The target was phosphoribosylformylglycinamidine cyclo-ligase from Gammaproteobacteria, an enzyme of purine biosynthesis; the chain used may be only one domain of it.

Target sequence: MKKNKNRLTYKKSGVDIAKASSLISVLKDKRKRSGVLSGIGGFASLFAIDNKKYKNPVIVCGTDGVGTKLKLATLLNQHNSIGQDLLAMCVNDVITTGADPILFLDYLATGSINLKIHKTVLKGIKSACDKHNFILIGGETAEMPGMYSKNDYDLAGFCVGLVDKKNILIKKM

The binder was a nanobody, a single antibody domain that usually grips its target through three loops, CDR1, CDR2 and CDR3. Its residues are numbered sequentially along the chain shown.

Starting binder sequence: QVQLVESGGGLVQVGGSLRLSCVVSGSDSNLLYVGWYRQAPGKRREMVADIDFLDRTEYAGSVKGRFTISRDNAKKTSYLQMNNVKPEDTGVYYCRLLRGGDYWGQGTQVTVSS

A model of the two together, with the target as the first chain:
Amino acid sequence: MKKNKNRLTYKKSGVDIAKASSLISVLKDKRKRSGVLSGIGGFASLFAIDNKKYKNPVIVCGTDGVGTKLKLATLLNQHNSIGQDLLAMCVNDVITTGADPILFLDYLATGSINLKIHKTVLKGIKSACDKHNFILIGGETAEMPGMYSKNDYDLAGFCVGLVDKKNILIKKM
Amino acid sequence: QVQLVESGGGLVQVGGSLRLSCVVSGSDSNLLYVGWYRQAPGKRREMVADIDFLDRTEYAGSVKGRFTISRDNAKKTSYLQMNNVKPEDTGVYYCRLLRGGDYWGQGTQVTVSS
């Protein structure tokens, strides 16, 4: 299949396709990642579980949003740590079950794409994933004028982890 | 199989310092969450300090400013530096690892004498 009108490279949503494409380019990863069958650029993210490592695998999911910290980041014009904060919230929820964090997906929505700010946010997510060998396997960037004001953005994340059933922490919380 | 072994406990005078180590074997992966807990006789096990995968740390109020947790992923080891120790720091200290399971060490005794 090929580089045609239906080929997608990390879900592009919104009014300015050129800005969305430029923004997603900071997420490109040319490395072949073990287990990844379809990553950024597919309709869905596909990951093959290592059956030698996880004989009885349990999928563990964590999701969170950055919340009111986004207002502070916008007020101070300081966006370099927001991606790392998002990763911490999502991934630590998975870790507390005993699971190995494996995959991460992000959702960024904004009234208008600002390449400087939003590239900084996405680079933060990508670099934190790379540092810990978590796979940023997919996500979405949406430009939604009328739902968000021009200078607002919202950021959420989704971590998927794996743990062998015998090793899971049940009812620890 | 993942195993945790604490060491470095012993007798220490009030105001002194002690460094505990927790060596993790049986895993090739980075340590993600490491916690240090303690249990005095007749009391519940309590969190003393922990460190997450981003090196963010939290401390119990009773040890903040005196204890420092750290991690060396190359050595698969966590450290608890205990400074300016007090009698109430006496107890058995355990390390805890969350990585593909929940693992605890056997503990190391710390005794603070006046």
């Amino acid at each position: 299949m090929k580089k045609n009108k239906n080929r997608l490279t990390y879900k592009k949503s919104g009014v300015d396709i050129a800005k969305a494409s430029s923004l997603i380019s900071v997420l490109k990863d040319k490395r072949k990642r073990s287990g990844v069958l379809s990553g950024i650029g597919g309709f869905a993210s596909l990951f093959a579980i290592d059956n030698k490592k996880y004989k009885n695998p349990v999928i563990v999911c964590g999701t969170d949003g950055v919340g009111t910290k986004l207002k502070l980041a916008t007020l101070l014009n300081q966006h370099n740590s927001i991606g790392q904060d998002l990763l911490a919230m999502c991934v630590n929820d998975v870790i507390t079950t005993g699971a190995d964090p494996i995959l991460f997906l992000d959702y960024l929505a904004t009234g208008s794409i600002n390449l400087k700010i939003h590239k900084t946010v996405l680079k933060g997510i990508k670099s934190a994933c790379d540092k810990h060998n978590f796979i940023l396997i997919g996500g979405e960037t949406a430009e939604m004028p009328g739902m968000y004001s021009k200078n607002d953005y919202d950021l959420a994340g989704f971590c998927v982890g794996l743990v062998d059933k015998k090793n899971i922490l049940i009812k620890k919380m | 199989q993942v195993q945790l072994v604490e060491s470095g406990g012993g007798l220490v005078q009030v105001g002194g310092s002690l460094r505990l180590s927790c060596v993790v074997s049986g895993s090739d992966s980075n340590l993600l969450y490491v916690g240090w807990y303690r249990q005095a006789p007749g009391k519940r096990r309590e969190m003393v300090a922990d460190i997450d995968f981003l090196d963010r740390t939290e401390y119990a109020g009773s040890v903040k400013g005196r204890f420092t947790i750290s991690r060396d992923n190359a050595k698969k080891t966590s450290y608890l530096q205990m400074n300016n120790v007090k009698p109430e720091d006496t107890g058995v200290y355990y390390c805890r690892l969350l990585r593909g399971g929940d693992y605890w060490g056997q503990g190391t005794q710390v005794t603070v004498s006046s």

Every structure here was modelled and every effect on binding computed from such models; nothing was measured.

The site on the target combined a greasy patch with polar edges. Helical residues A88, V91 and I95 offered nonpolar surface, flanked by Q84, N92 and T96, with H132 and F134 close by. Next to this patch lay G98, D100 and P101, and further along were N167 and L169.

In the starting model, the binder's CDR2 covered much of the patch: F53 lay against L87, A88, V91, N92, I95, H132 and F134, L54 touched Q84 and A88, and D52 hydrogen-bonded to N92. From CDR1, L32 met I95 and P101. In CDR3, L98 rested on I95 and T96, R99 formed a salt bridge with D100, and D102 touched L169. The backbones of G100 and G101 both hydrogen-bonded to the backbone of G98, and G100's backbone also bonded to D100 and N167. This design was the first template.

The first mutant carried Y33K and F53L. It was predicted to bind worse, so the template stayed. Y33 had only grazed target I95; K33 made fuller contact, but its charge is a poor match for a nonpolar neighbor, which may have counted against it. L53 kept A88, V91, H132 and F134 and gained a backbone hydrogen bond to H132, while G100 lost its hydrogen bonds to G98, D100 and N167. The two edits' effects could not be separated.

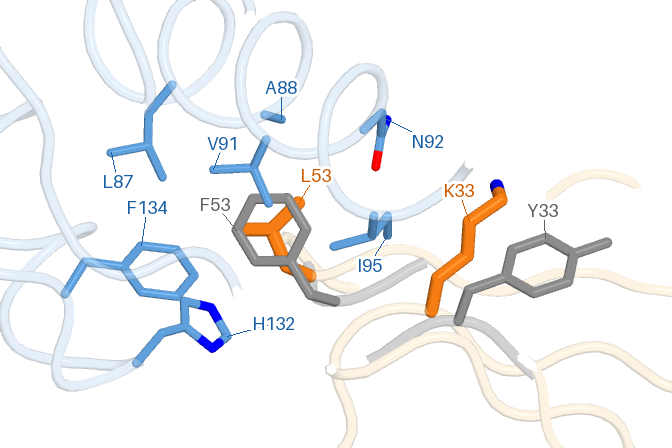
Y33K and F53L near target residues I95, V91, H132 and F134, with the old side chains gray, the new ones orange and the target's residues blue. Throughout, dashed lines are the polar contacts of just the one model drawn; the description keeps to bonds found in a majority of the models.

Next came L32M with G100Y. Predicted affinity decreased sharply, and the template was kept. The model gave no trustworthy placement for this mutant, so its contacts could not be read. What stood to be lost was L32's contact with I95 and P101 and G100's backbone bonding to G98, D100 and N167. Tyrosine is far bulkier than glycine and may have crowded that close approach, though L32M could also have contributed.

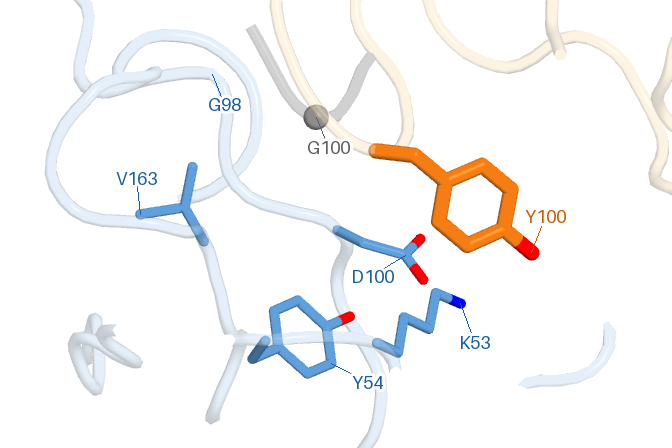
G100Y near target residues K53, Y54, G98, D100 and V163.

D52N and Y103G were then made together. This mutant was predicted to bind far worse than the template, which remained in place. D52 had hydrogen-bonded to target N92, and Y103 had only brushed N167. Asparagine is uncharged but can still hydrogen-bond, so the old contacts do not explain so large a drop, and the new interface was too uncertain to help.

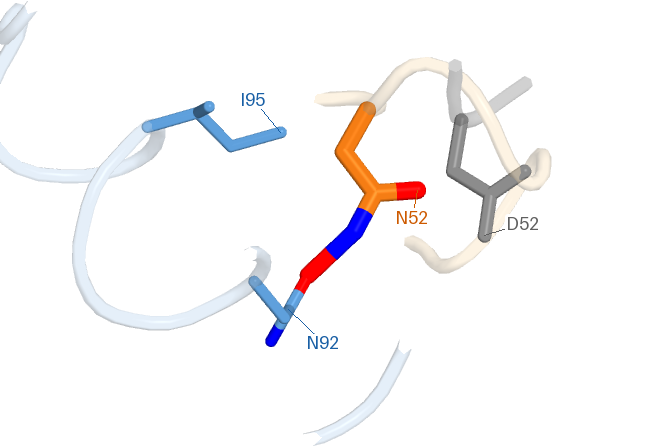
D52N near target residues N92 and I95.

The following mutant combined R96N and Y103E. The pair was predicted to impair binding severely, and the template did not change. Both original residues sat at the margin, R96 lightly touching L169 and Y103 lightly touching N167. Such slight contacts cannot account for the size of the loss, and no dependable model of the mutant was available.

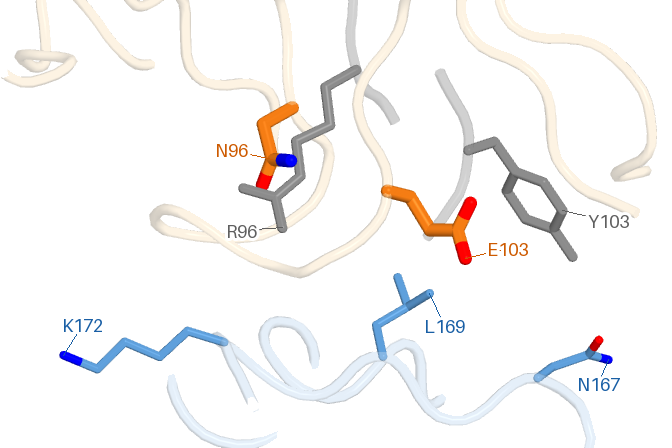
R96N and Y103E near target residues N167, L169 and K172.

L98W was made alone. It was predicted to bind far worse, leaving the template as it was. L98 had rested on target I95 and T96. Tryptophan is also largely nonpolar, but it is much larger, and a likely reason is that this spot had no room for it. The binding pose itself became uncertain. Because nothing else changed, the predicted loss belongs to this edit.

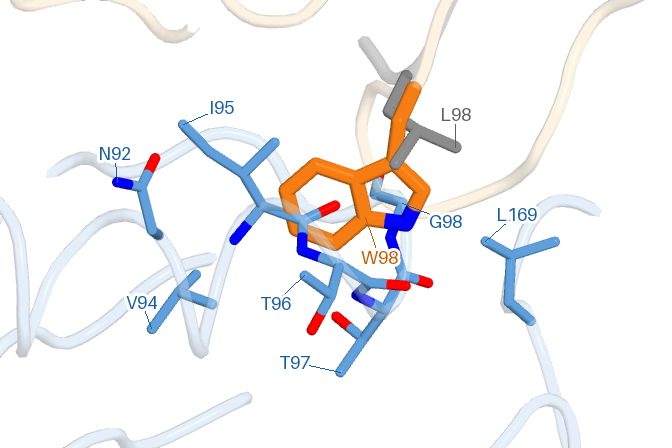
L98W, laid onto the earlier design's pose, near target residues I95, T96, G98 and L169.

In the next mutant, L32V accompanied R96L. Predicted affinity again fell steeply, and the template carried on. L32 had contacted I95 and P101, whereas R96 had scarcely met L169. Valine keeps the nonpolar character of leucine but is smaller, so it may have filled the space less well. Without a reliable pose, that remained a guess, and R96L could not be excluded as a cause.

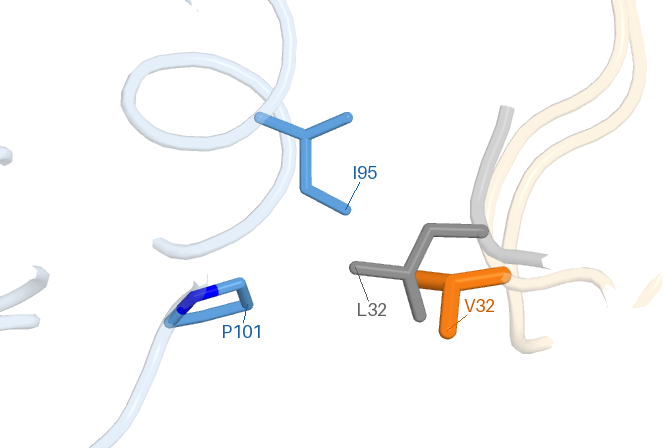
L32V near target residues I95 and P101.

F53E and G100Y were paired next. The mutant was predicted to bind much worse, and the template held. F53 had covered the broad patch around A88, V91, I95 and F134. Glutamate would place a negative charge against that mostly nonpolar surface, a plausible source of trouble. G100Y was present too, however, and the model settled on no clear interface, so the blame cannot be divided.

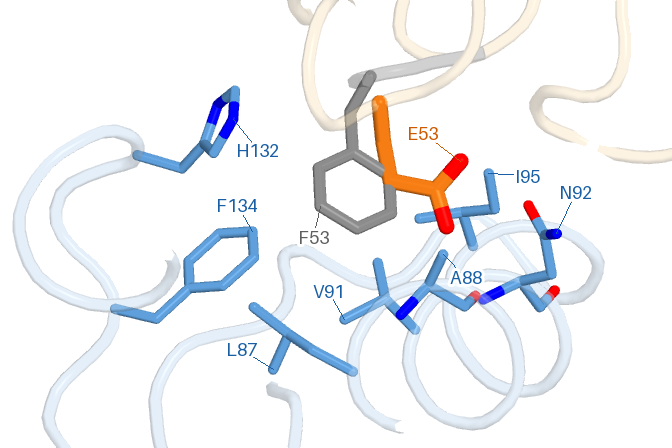
F53E near target residues L87, A88, V91, I95, H132 and F134.

D52N returned, this time beside R99S. Binding was predicted to be impaired greatly, with no change of template. Serine has no charge and so could not replace R99's salt bridge with target D100. That may have contributed, but D52N also altered the residue bonded to N92, and the mutant's own contacts were unresolved.

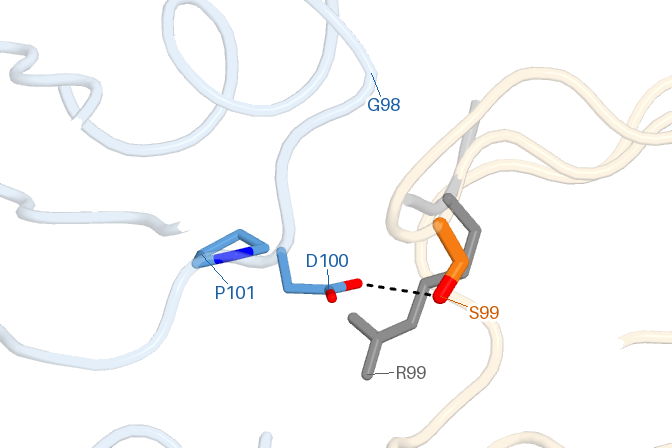
R99S near target residues G98, D100 and P101.

F53L and L54P were combined in the next mutant. It was predicted to bind better, and it became the new template. L53 touched fewer residues than F53 had, namely A88, V91 and H132, but its backbone gained a hydrogen bond to N92. P54 kept contact with Q84. Elsewhere, the side chain of the binder's N30 hydrogen-bonded to the backbone of K131 and to H132, and L32 reached H132; D52 lost its hydrogen bond to N92. The new polar contacts may have outweighed that loss, but neither edit can claim the gain alone.

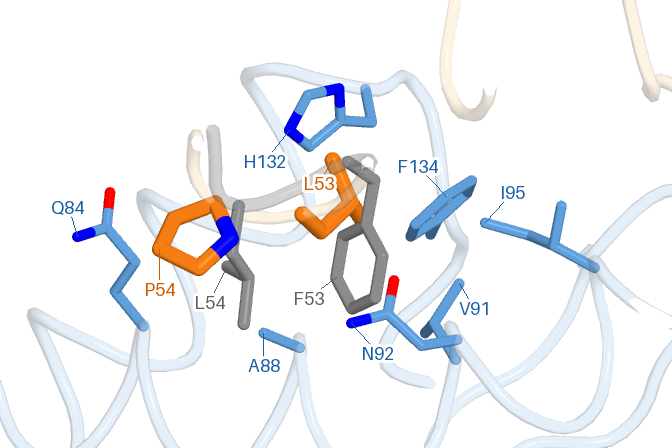
F53L and L54P near target residues Q84, A88, V91, N92 and H132, with the old binder laid onto the new pose.

On this template, L98P was joined by D102L. The mutant was predicted to bind far worse, and the template stayed. L98 now lay against I95 and L169, and D102 also touched L169. Proline has less nonpolar surface than leucine, which may have weakened this corner, but D102L changed the same neighborhood and no firm pose emerged.

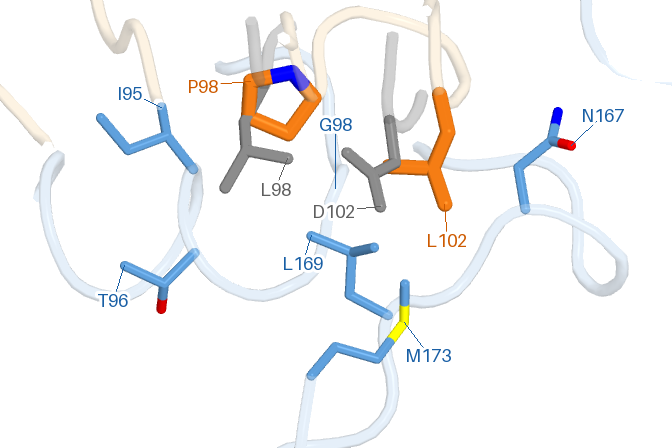
L98P and D102L near target residues I95, T96, N167 and L169.

D52F and L53F came together next. Predicted affinity was essentially unchanged, so the template was retained. F52 added T96 to the N92 contact, and F53 regained L87 and F134 while keeping the backbone hydrogen bond to N92. Against that, N30 lost its bonds to K131 and H132, and L32 lost H132. The added aromatic contact and these losses may roughly have cancelled out.

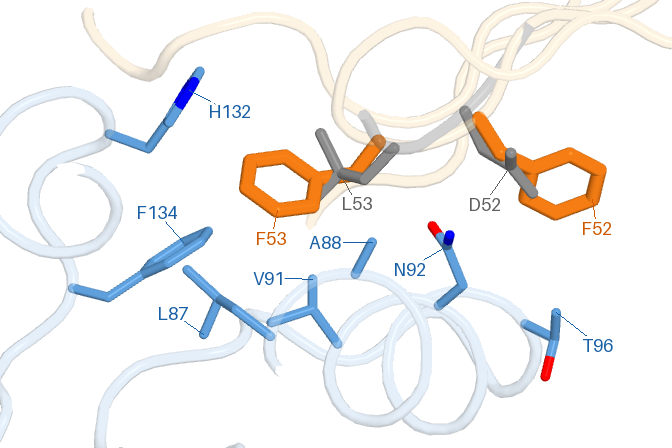
D52F and L53F near target residues L87, A88, N92, T96, H132 and F134.

L53R was a single edit. It was predicted to impair binding heavily, and the template was unaffected. L53 had lain against A88, V91 and H132. Arginine brings a positive charge to largely nonpolar surroundings, which probably suits them poorly. The mutant had no dependable pose, but here the predicted drop can be assigned to the edit itself.

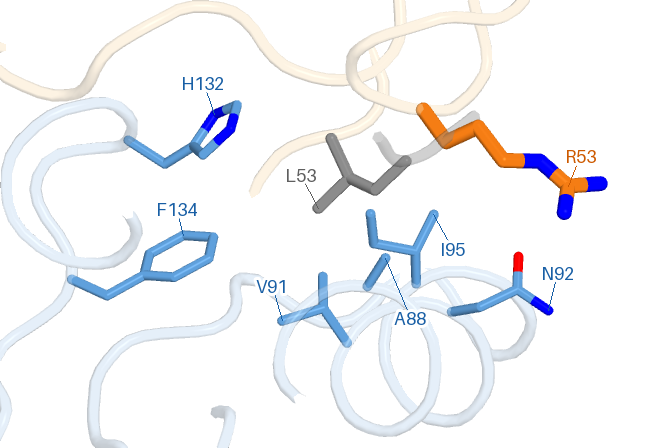
L53R near target residues A88, V91, I95, H132 and F134.

The next mutant carried D52M and G100S. Predicted affinity increased, making this the new template. D52 had touched only N92; M52 also reached I95 and T96, as might be expected of a longer, nonpolar side chain. S100 kept the backbone pairing with G98 and added a hydrogen bond to D100. Both changes looked favorable, but their shares were not separated.

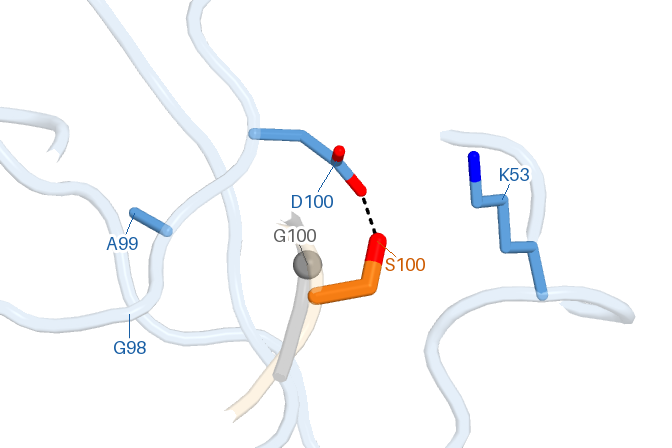
G100S near target residues K53, G98, A99 and D100.

D102E followed by itself. It was predicted to improve binding and was carried forward as the template. D102 had barely met L169, while E102 made fuller contact. Glutamate has the same charge as aspartate but is longer, which may explain the better reach. L98 also regained I95. The salt bridge between R99 and D100 disappeared, yet the prediction still improved, so that bridge was not essential here.

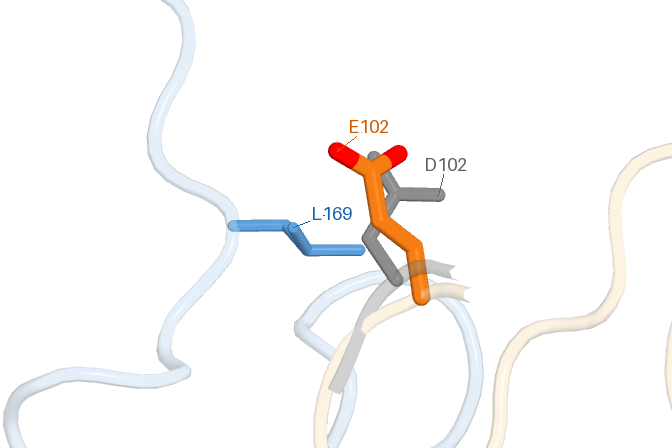
D102E near target residue L169.

M52D and P54L then restored the starting residues at both positions. The mutant was predicted to bind far worse, and the template stood. D52 recovered its hydrogen bond to N92 but gave up I95 and T96. L54 touched Q84 and A88, just as P54 had. L53 lost its backbone bond to N92, and L98 lost I95 and T96. Losing methionine's nonpolar reach is one possible reason, though P54L may have mattered in ways its contacts do not show.

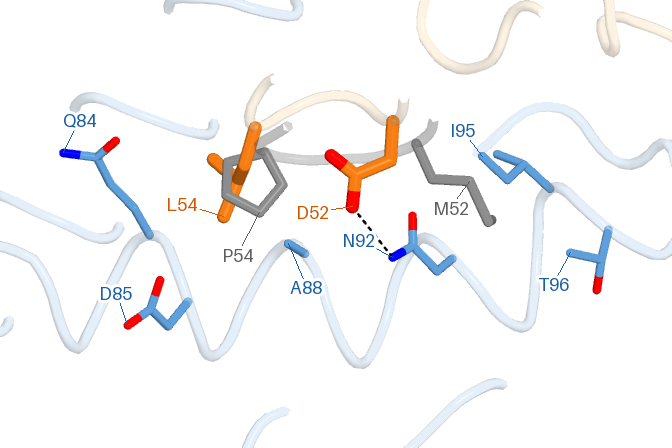
M52D and P54L near target residues Q84, A88, N92, I95 and T96.

L32T and Y33D were introduced together. Predicted affinity dropped sharply, and the template was kept. L32 had by now gathered I95, P101, H132 and F134 around it; T32 only skimmed I95 and H132. Threonine is smaller and more polar, a likely handicap there. D33 still touched I95, M52 lost T96, and the return of the salt bridge from R99 to D100 did not rescue the prediction.

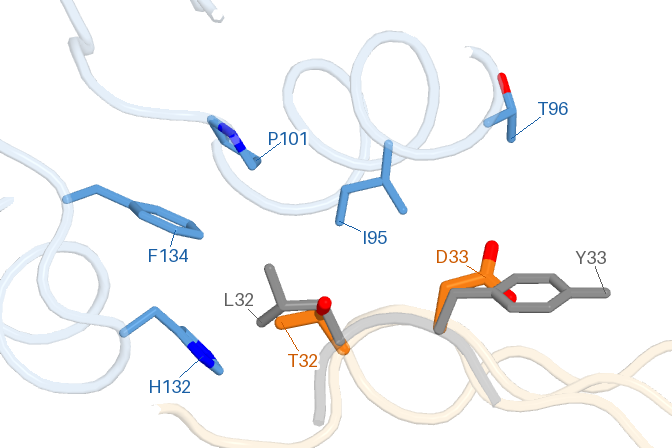
L32T and Y33D near target residues I95, T96, P101, H132 and F134.

S100G and G101F formed the next mutant. It was predicted to bind worse, so the template remained. G100 kept the backbone pairing with G98 but lost both hydrogen bonds to D100, one of which had come from serine's side chain, something glycine cannot supply. F101 kept its own pairing with G98 and gained N167. R99 bonded to D100 and to H132's backbone, while M52 lost T96 and L98 lost I95 and T96. The two edits' shares remained unknown.

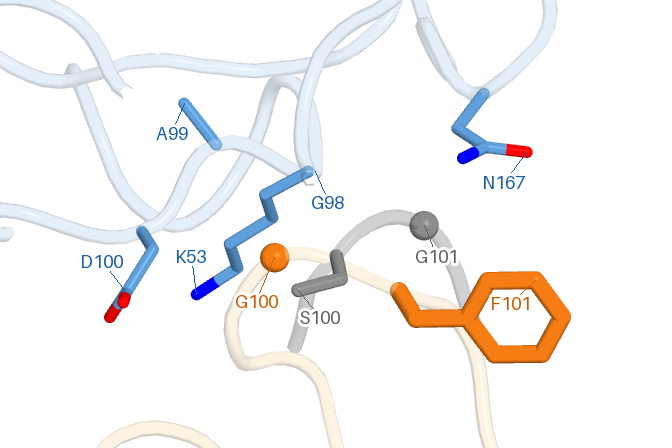
S100G and G101F near target residues G98, D100 and N167.

L32V and Y33L were then combined. The mutant was predicted to bind far worse and did not replace the template. V32 held on to I95 but lost P101, H132 and F134, consistent with its smaller size. L33 touched I95 and gained T96. The salt bridge from R99 reappeared, again without offsetting the loss, and M52 no longer met T96.

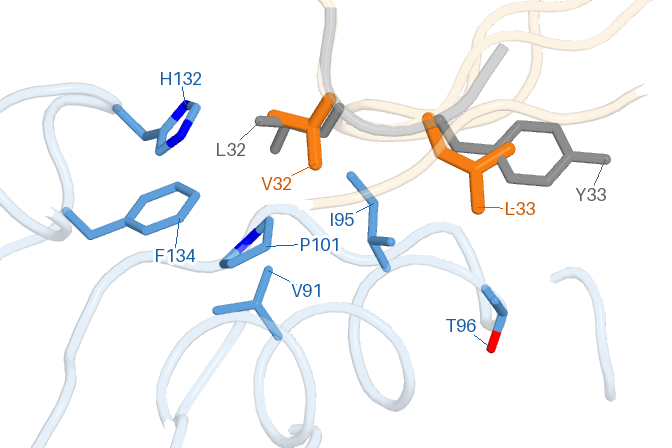
L32V and Y33L near target residues I95, T96, P101, H132 and F134.

The best design was therefore the D102E mutant, which carried D52M, F53L, L54P, G100S and D102E relative to the start and was predicted to bind far better than it.

Best binder sequence: QVQLVESGGGLVQVGGSLRLSCVVSGSDSNLLYVGWYRQAPGKRREMVADIMLPDRTEYAGSVKGRFTISRDNAKKTSYLQMNNVKPEDTGVYYCRLLRSGEYWGQGTQVTVSS

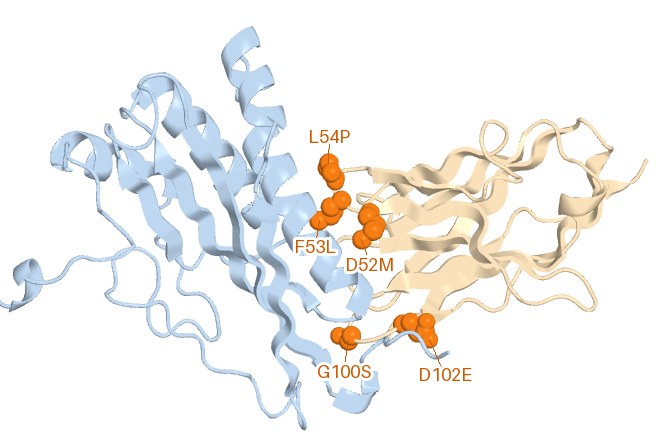
The whole complex, target pale blue and binder pale orange, with the side chains that differ from the start shown as orange spheres.

Taken together, the predictions favor a binder that lays nonpolar side chains over A88, V91 and I95 and places a close-fitting CDR3 backbone beside G98. Position 53 wants a nonpolar residue: leucine served in the best design, phenylalanine was tolerated alongside D52F, and arginine alone was very costly. Position 32 favors leucine, which reached I95, P101, H132 and F134; valine, threonine and methionine all appeared in much weaker mutants, though never alone. Position 98 also favors leucine, and tryptophan is best avoided.

At position 52, methionine looks better than aspartate, whose hydrogen bond to N92 did not ensure good predicted binding, but each comparison included a second edit. Proline at 54 belongs to the best design, with its own contribution unresolved. Position 100 should stay small: serine could bond to D100, while both mutants with tyrosine fared very badly. Glycine at 101 is the safer choice. Glutamate at 102 has the clearest support, since it improved the prediction by itself.

Some positions call for caution. Y33 is worth keeping, because lysine, aspartate and leucine all came with losses, always beside another edit. N30 is also worth keeping for its hydrogen bonds to K131 and H132, although it was never changed. The salt bridge from R99 to D100 is a poor guide, as it was absent from the best design and present in several weaker ones. Above all, the predictions advise against charge on the greasy patch and bulk where CDR3 meets G98.